# An antibody Fv against a helical face of a DUF2218 protein

A tryptophan marks one side of the binding site on this DUF2218 domain-containing protein from Chloroflexota. Around it, helices display aromatic rings among many charged side chains. The binder is an antibody Fv.

Target: METNVLTAEATVATANASKIMKWLCGHFKMKVPAEYNDVSGHVNFPFGVCTMTATDTALLIRVQAPDAESFERVKLVVSDHLERFGRKEALTVVWQN

Starting Fv: VH: DVQLQESGPGLVKPSQSLSLTCTVTGYSITSVGDLNWIRQFPGNKLEWMGYIYDEELISYNPSLKSRISITRDTSKNQFFLQLNSVTTEDTATYYCAIMSSKFQYWGQGTLVTVSA VL: DIVLTQSPTIMSVSPGEKVTLTCSASSSPEPSIMYWYQQKPGSSPKVWIYSDSVLASGVPARFSGSGSGTSYSLTISSMEAEDAASYFCLQETSDSFTFGGGTKLELK

All structures and binding outcomes here are computed, and none has been measured. Heavy- and light-chain residues carry the prefixes H: and L: and are numbered sequentially along each chain; unprefixed residues are the target's. Each step modifies the reference, the best design so far.

## Step 1

H:Y51→W + L:E30→M replaces a tyrosine that hydrogen-bonds to K31 and a glutamate that hydrogen-bonds to W23. Versus the reference, the variant is predicted to bind far worse and is dropped. No reliable bound structure emerges, so neither change can be singled out.

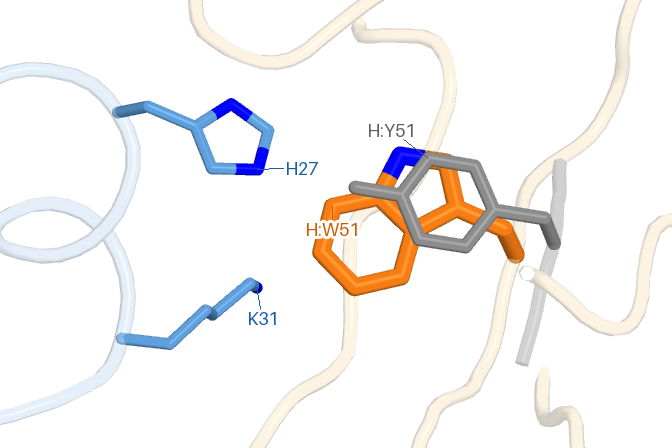
H:Y51→W near H27 and K31, with the old side chain gray, the new one orange and target residues blue. Dashes in these pictures mark polar contacts in a single prediction; only those that persist from model to model count as bonds in the text.

## Step 2

In H:E56→Q + L:I33→M + L:S51→A, the original residues respectively touch P46, rest on F85, and hydrogen-bond to R87 while touching K88. Following these changes, the modelled complex is less stable, and the reference stands. Glutamine keeps P46 and methionine adds R84, but alanine cannot hydrogen-bond to R87, a plausible cost.

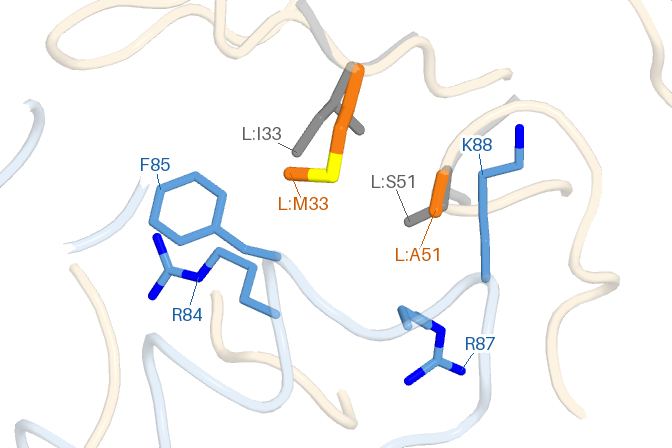
L:S51→A and L:I33→M beside R84, F85, R87 and K88.

## Step 3

H:Y53→S + H:S101→T + L:E30→D alters a ring lying against V77 and H81, a serine hydrogen-bonded to D80 and R87, and the partner of W23. Introducing them is expected to lower binding sharply, so they are discarded. Aspartate retains W23, but threonine loses the bonds to D80 and H:K102 releases E83. The short H:S53 makes no lasting contact, suggesting that the ring matters.

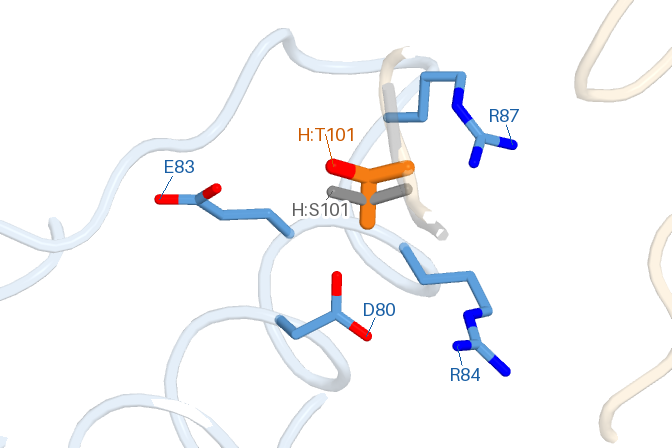
H:S101→T among D80, E83, R84 and R87.

## Step 4

H:V32→G removes a CDR-H1 side chain that rests against D80. The variant is predicted to bind better and becomes the reference. Glycine only grazes L76 and D80, while H:Y53 takes over from H:S101 in hydrogen-bonding to D80. Removing a greasy group beside this carboxylate probably lets the loops settle more favorably.

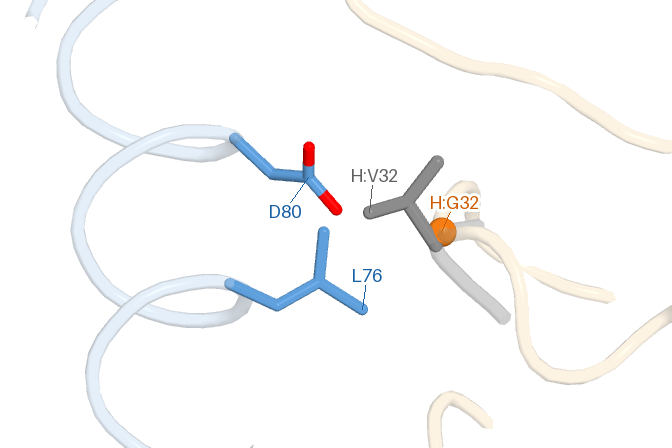
H:V32→G next to L76 and D80.

## Step 5

H:S59→D places an acid where serine just brushes K31. The computed complex is much less stable, and the change is set aside. Aspartate forms a salt bridge with K31, but H:Y51 stops packing against that lysine and L:E92 against R84. In this setting, the new pair may not repay the disturbance.

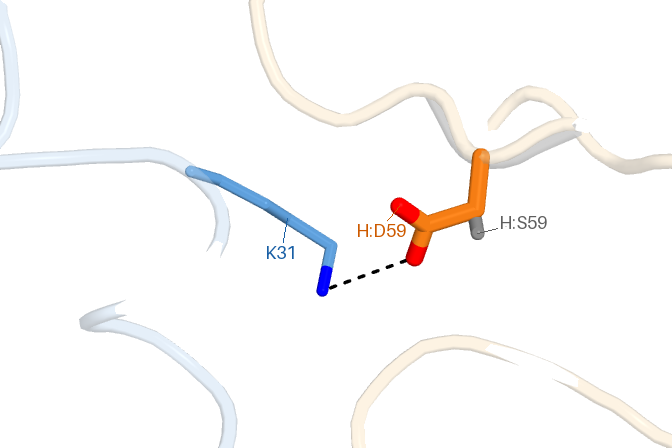
H:S59→D facing K31.

## Step 6

H:S101→K + L:S94→L replaces a serine touching E83, R84 and R87 and another whose backbone bonds to H27. The pair is expected to raise binding and is carried forward. Lysine takes over the E83 salt bridge from H:K102. Leucine keeps the backbone bond and spreads across W23, G26, H27, M30 and F85. Both charge pairing and nonpolar burial could contribute, even as H:Y51 leaves K31.

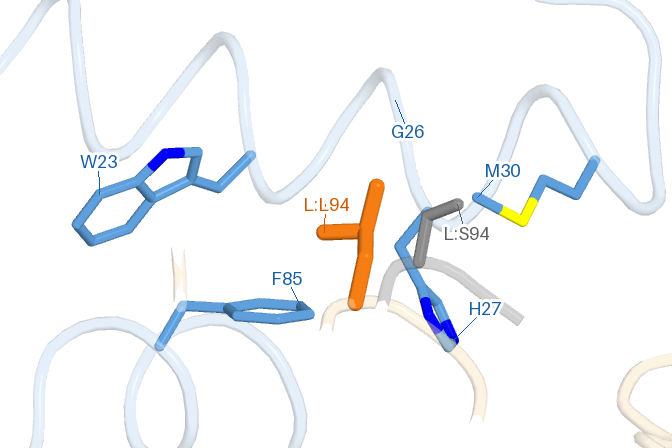
L:S94→L against W23, G26, H27, M30 and F85.

## Step 7

H:S59→V + L:S32→T + L:L94→I changes serines that skim K31 and K88, along with the leucine on the W23 patch. Versus the reference, predicted binding is worse, and none is kept. Valine reaches M30 and the threonine backbone bonds to K88. Isoleucine, branching nearer the backbone, packs only on W23 and F85, which may outweigh those gains.

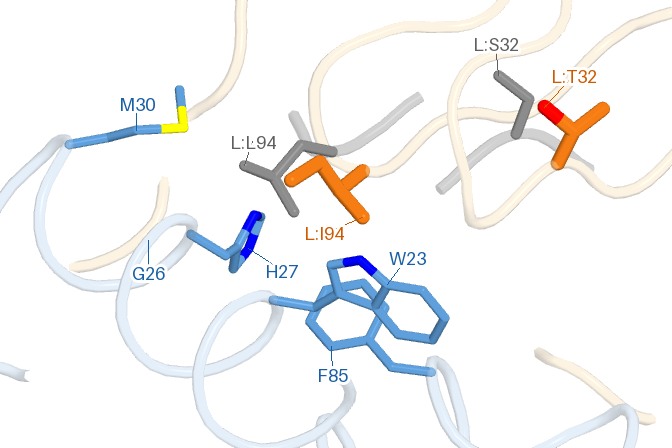
L:L94→I and L:S32→T, shown with W23, G26, H27, M30 and F85.

## Step 8

H:D54→T + L:E30→Y + L:L94→I replaces an aspartate paired with R73 and two residues touching W23. Following these changes, the modelled complex is far less stable, and the reference stays. Threonine loses R73, tyrosine moves to K19, and isoleucine covers G26, H27 and M30 instead of the W23 and F85 rings. Lost charge pairing and aromatic cover are both likely costs.

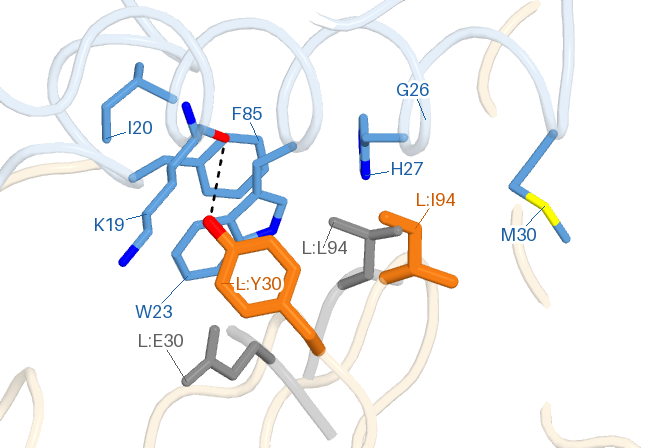
L:L94→I and L:E30→Y near K19, W23, H27, M30 and F85.

## Step 9

H:Y53→N + H:E55→L + H:S59→T reworks CDR-H2, where tyrosine contacts V77, D80 and H81 and the other two graze R73 and K31. Introducing the set is predicted to lower binding greatly, and it is rejected. The complex cannot be modelled with confidence. As in step 3, loss of the ring is a suspect, though not an isolated one.

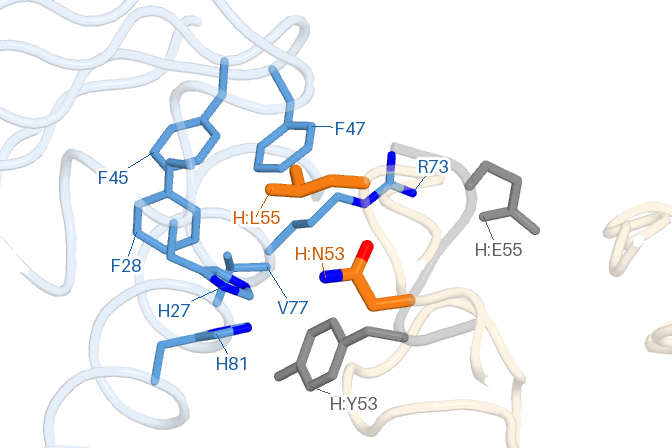
H:Y53→N and H:E55→L, shown with F28, F47, R73, V77 and H81.

## Step 10

H:S100→T + L:L94→N alters a serine without stable target contact and the leucine spanning W23 to F85. The variant is computed to bind far worse and is dropped. Threonine merely brushes R87. Asparagine keeps M30 and the H27 backbone bond but leaves both rings, probably because its polar amide suits them poorly.

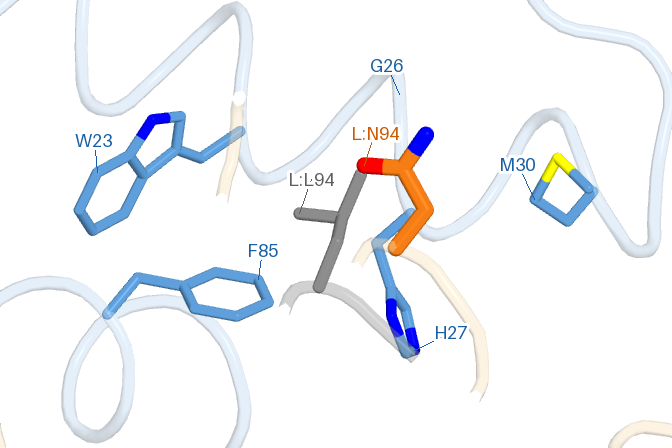
L:L94→N beside W23, G26, H27, M30 and F85.

## Step 11

L:I33→T shortens a CDR-L1 residue now lying against R87 and K88. The predicted complex is much less stable, so isoleucine stays. No trustworthy pose is obtained. Arginine and lysine have long hydrocarbon stems, which isoleucine presumably covers better than a small polar residue can.

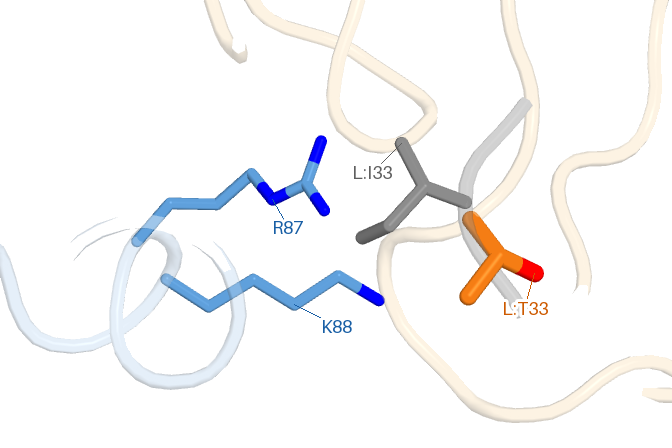
L:I33→T laid onto the earlier design's pose, beside R87 and K88.

## Step 12

L:P31→Y + L:I33→E + L:L94→Y replaces the proline on W23 and F85, the isoleucine on R87 and K88, and the leucine on the W23 patch. These changes are expected to lower binding and are not retained. L:Y31 preserves the proline's contacts, but L:Y94 misses M30 and F85. Glutamate trades packing for a salt bridge with R87, perhaps a poor exchange.

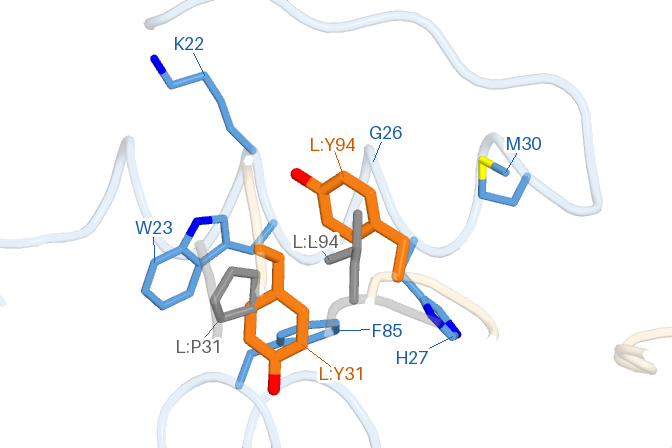
L:L94→Y and L:P31→Y around W23, H27, M30 and F85.

## Step 13

H:D54→G + H:K102→S + H:Q104→D changes the partner of R73 and two CDR-H3 residues lacking persistent target contact. Versus the reference, the variant is predicted to bind worse and is discarded. None of the new residues holds the target. H:E56 picks up R73, but packing on V77, F85 and R87 is lost, suggesting an incomplete rescue.

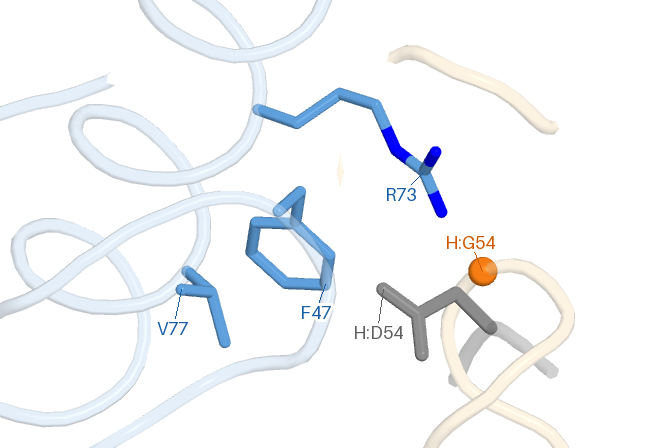
H:D54→G near F47, R73 and V77.

## Step 14

H:D34→W + H:E56→D + H:S59→D replaces an aspartate paired with R84, a glutamate against P46 and F47, and the serine near K31. Following these changes, the modelled complex is more stable and becomes the reference. Tryptophan lies across D80, H81 and R84, H:D56 keeps P46, H:D59 pairs with K31, and H:E55 gains R73. The broad indole may contribute, but no change is isolated. Since H:S59→D alone fared badly in step 5, its effect seems to depend on context.

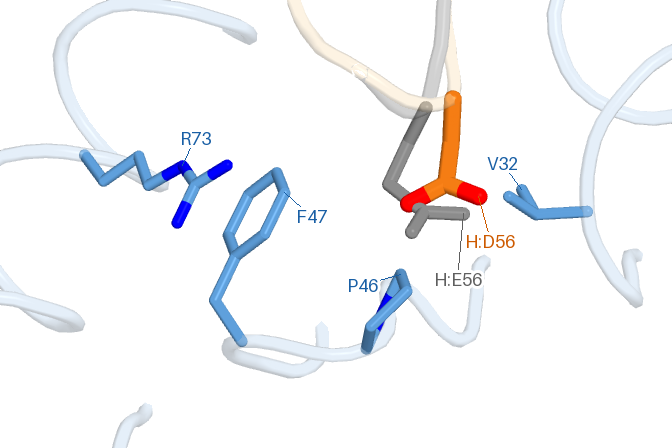
H:E56→D beside V32, P46, F47 and R73.

## Step 15

L:S32→K + L:D95→S changes a serine whose backbone bonds to K88 and an aspartate skimming H27 and R84. Introducing them is predicted to lower binding, so the reference stands. Lysine keeps the backbone bond and the new serine makes only glancing contacts, while L:E30 loses its backbone bond to W23. Added positive charge may be unwelcome near this basic surface.

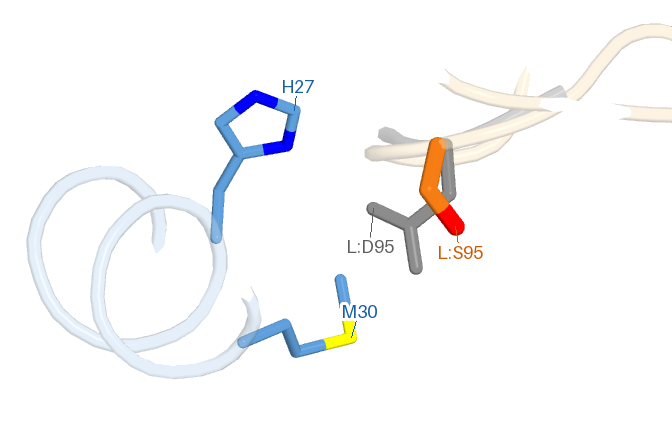
L:D95→S near H27 and M30.

## What the target asks of a binder

The best design comes from step 14 and is predicted to bind far better than the start. It carries H:V32→G + H:D34→W + H:E56→D + H:S59→D + H:S101→K + L:S94→L.

Final Fv: VH: DVQLQESGPGLVKPSQSLSLTCTVTGYSITSGGWLNWIRQFPGNKLEWMGYIYDEDLIDYNPSLKSRISITRDTSKNQFFLQLNSVTTEDTATYYCAIMSKKFQYWGQGTLVTVSA VL: DIVLTQSPTIMSVSPGEKVTLTCSASSSPEPSIMYWYQQKPGSSPKVWIYSDSVLASGVPARFSGSGSGTSYSLTISSMEAEDAASYFCLQETLDSFTFGGGTKLELK

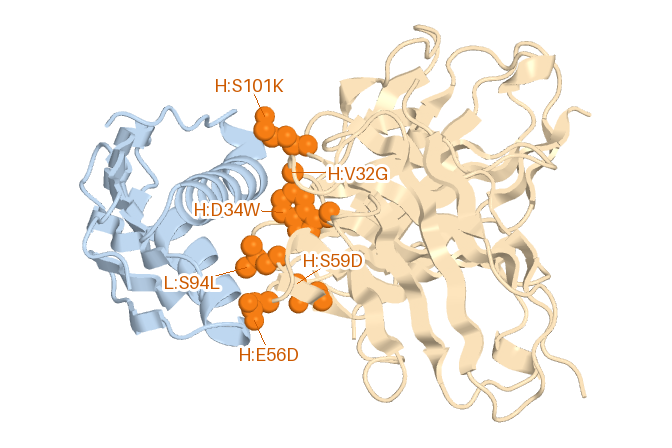
The final complex, with the target pale blue, the binder pale orange and side chains that differ from the start as orange spheres.

The predictions favor nonpolar cover: leucine at L:94 on W23 and F85, isoleucine at L:33 along R87 and K88, and aromatic rings at H:53 and H:34 over V77, D80, H81 and R84. Glycine is preferred to valine at H:32.

Around this packing, the favored design matches charges. Acids at H:54 and H:55 face R73, L:E92 faces R84 and R87, and L:D52 faces K88, while H:K101 meets E83.

The predictions discourage small polar replacements at H:53, L:33 and L:94, and removal of the acid at H:54, although only L:33 among these is tested alone. They also caution against trusting a new salt bridge, such as H:D59 with K31, without checking the packing around it.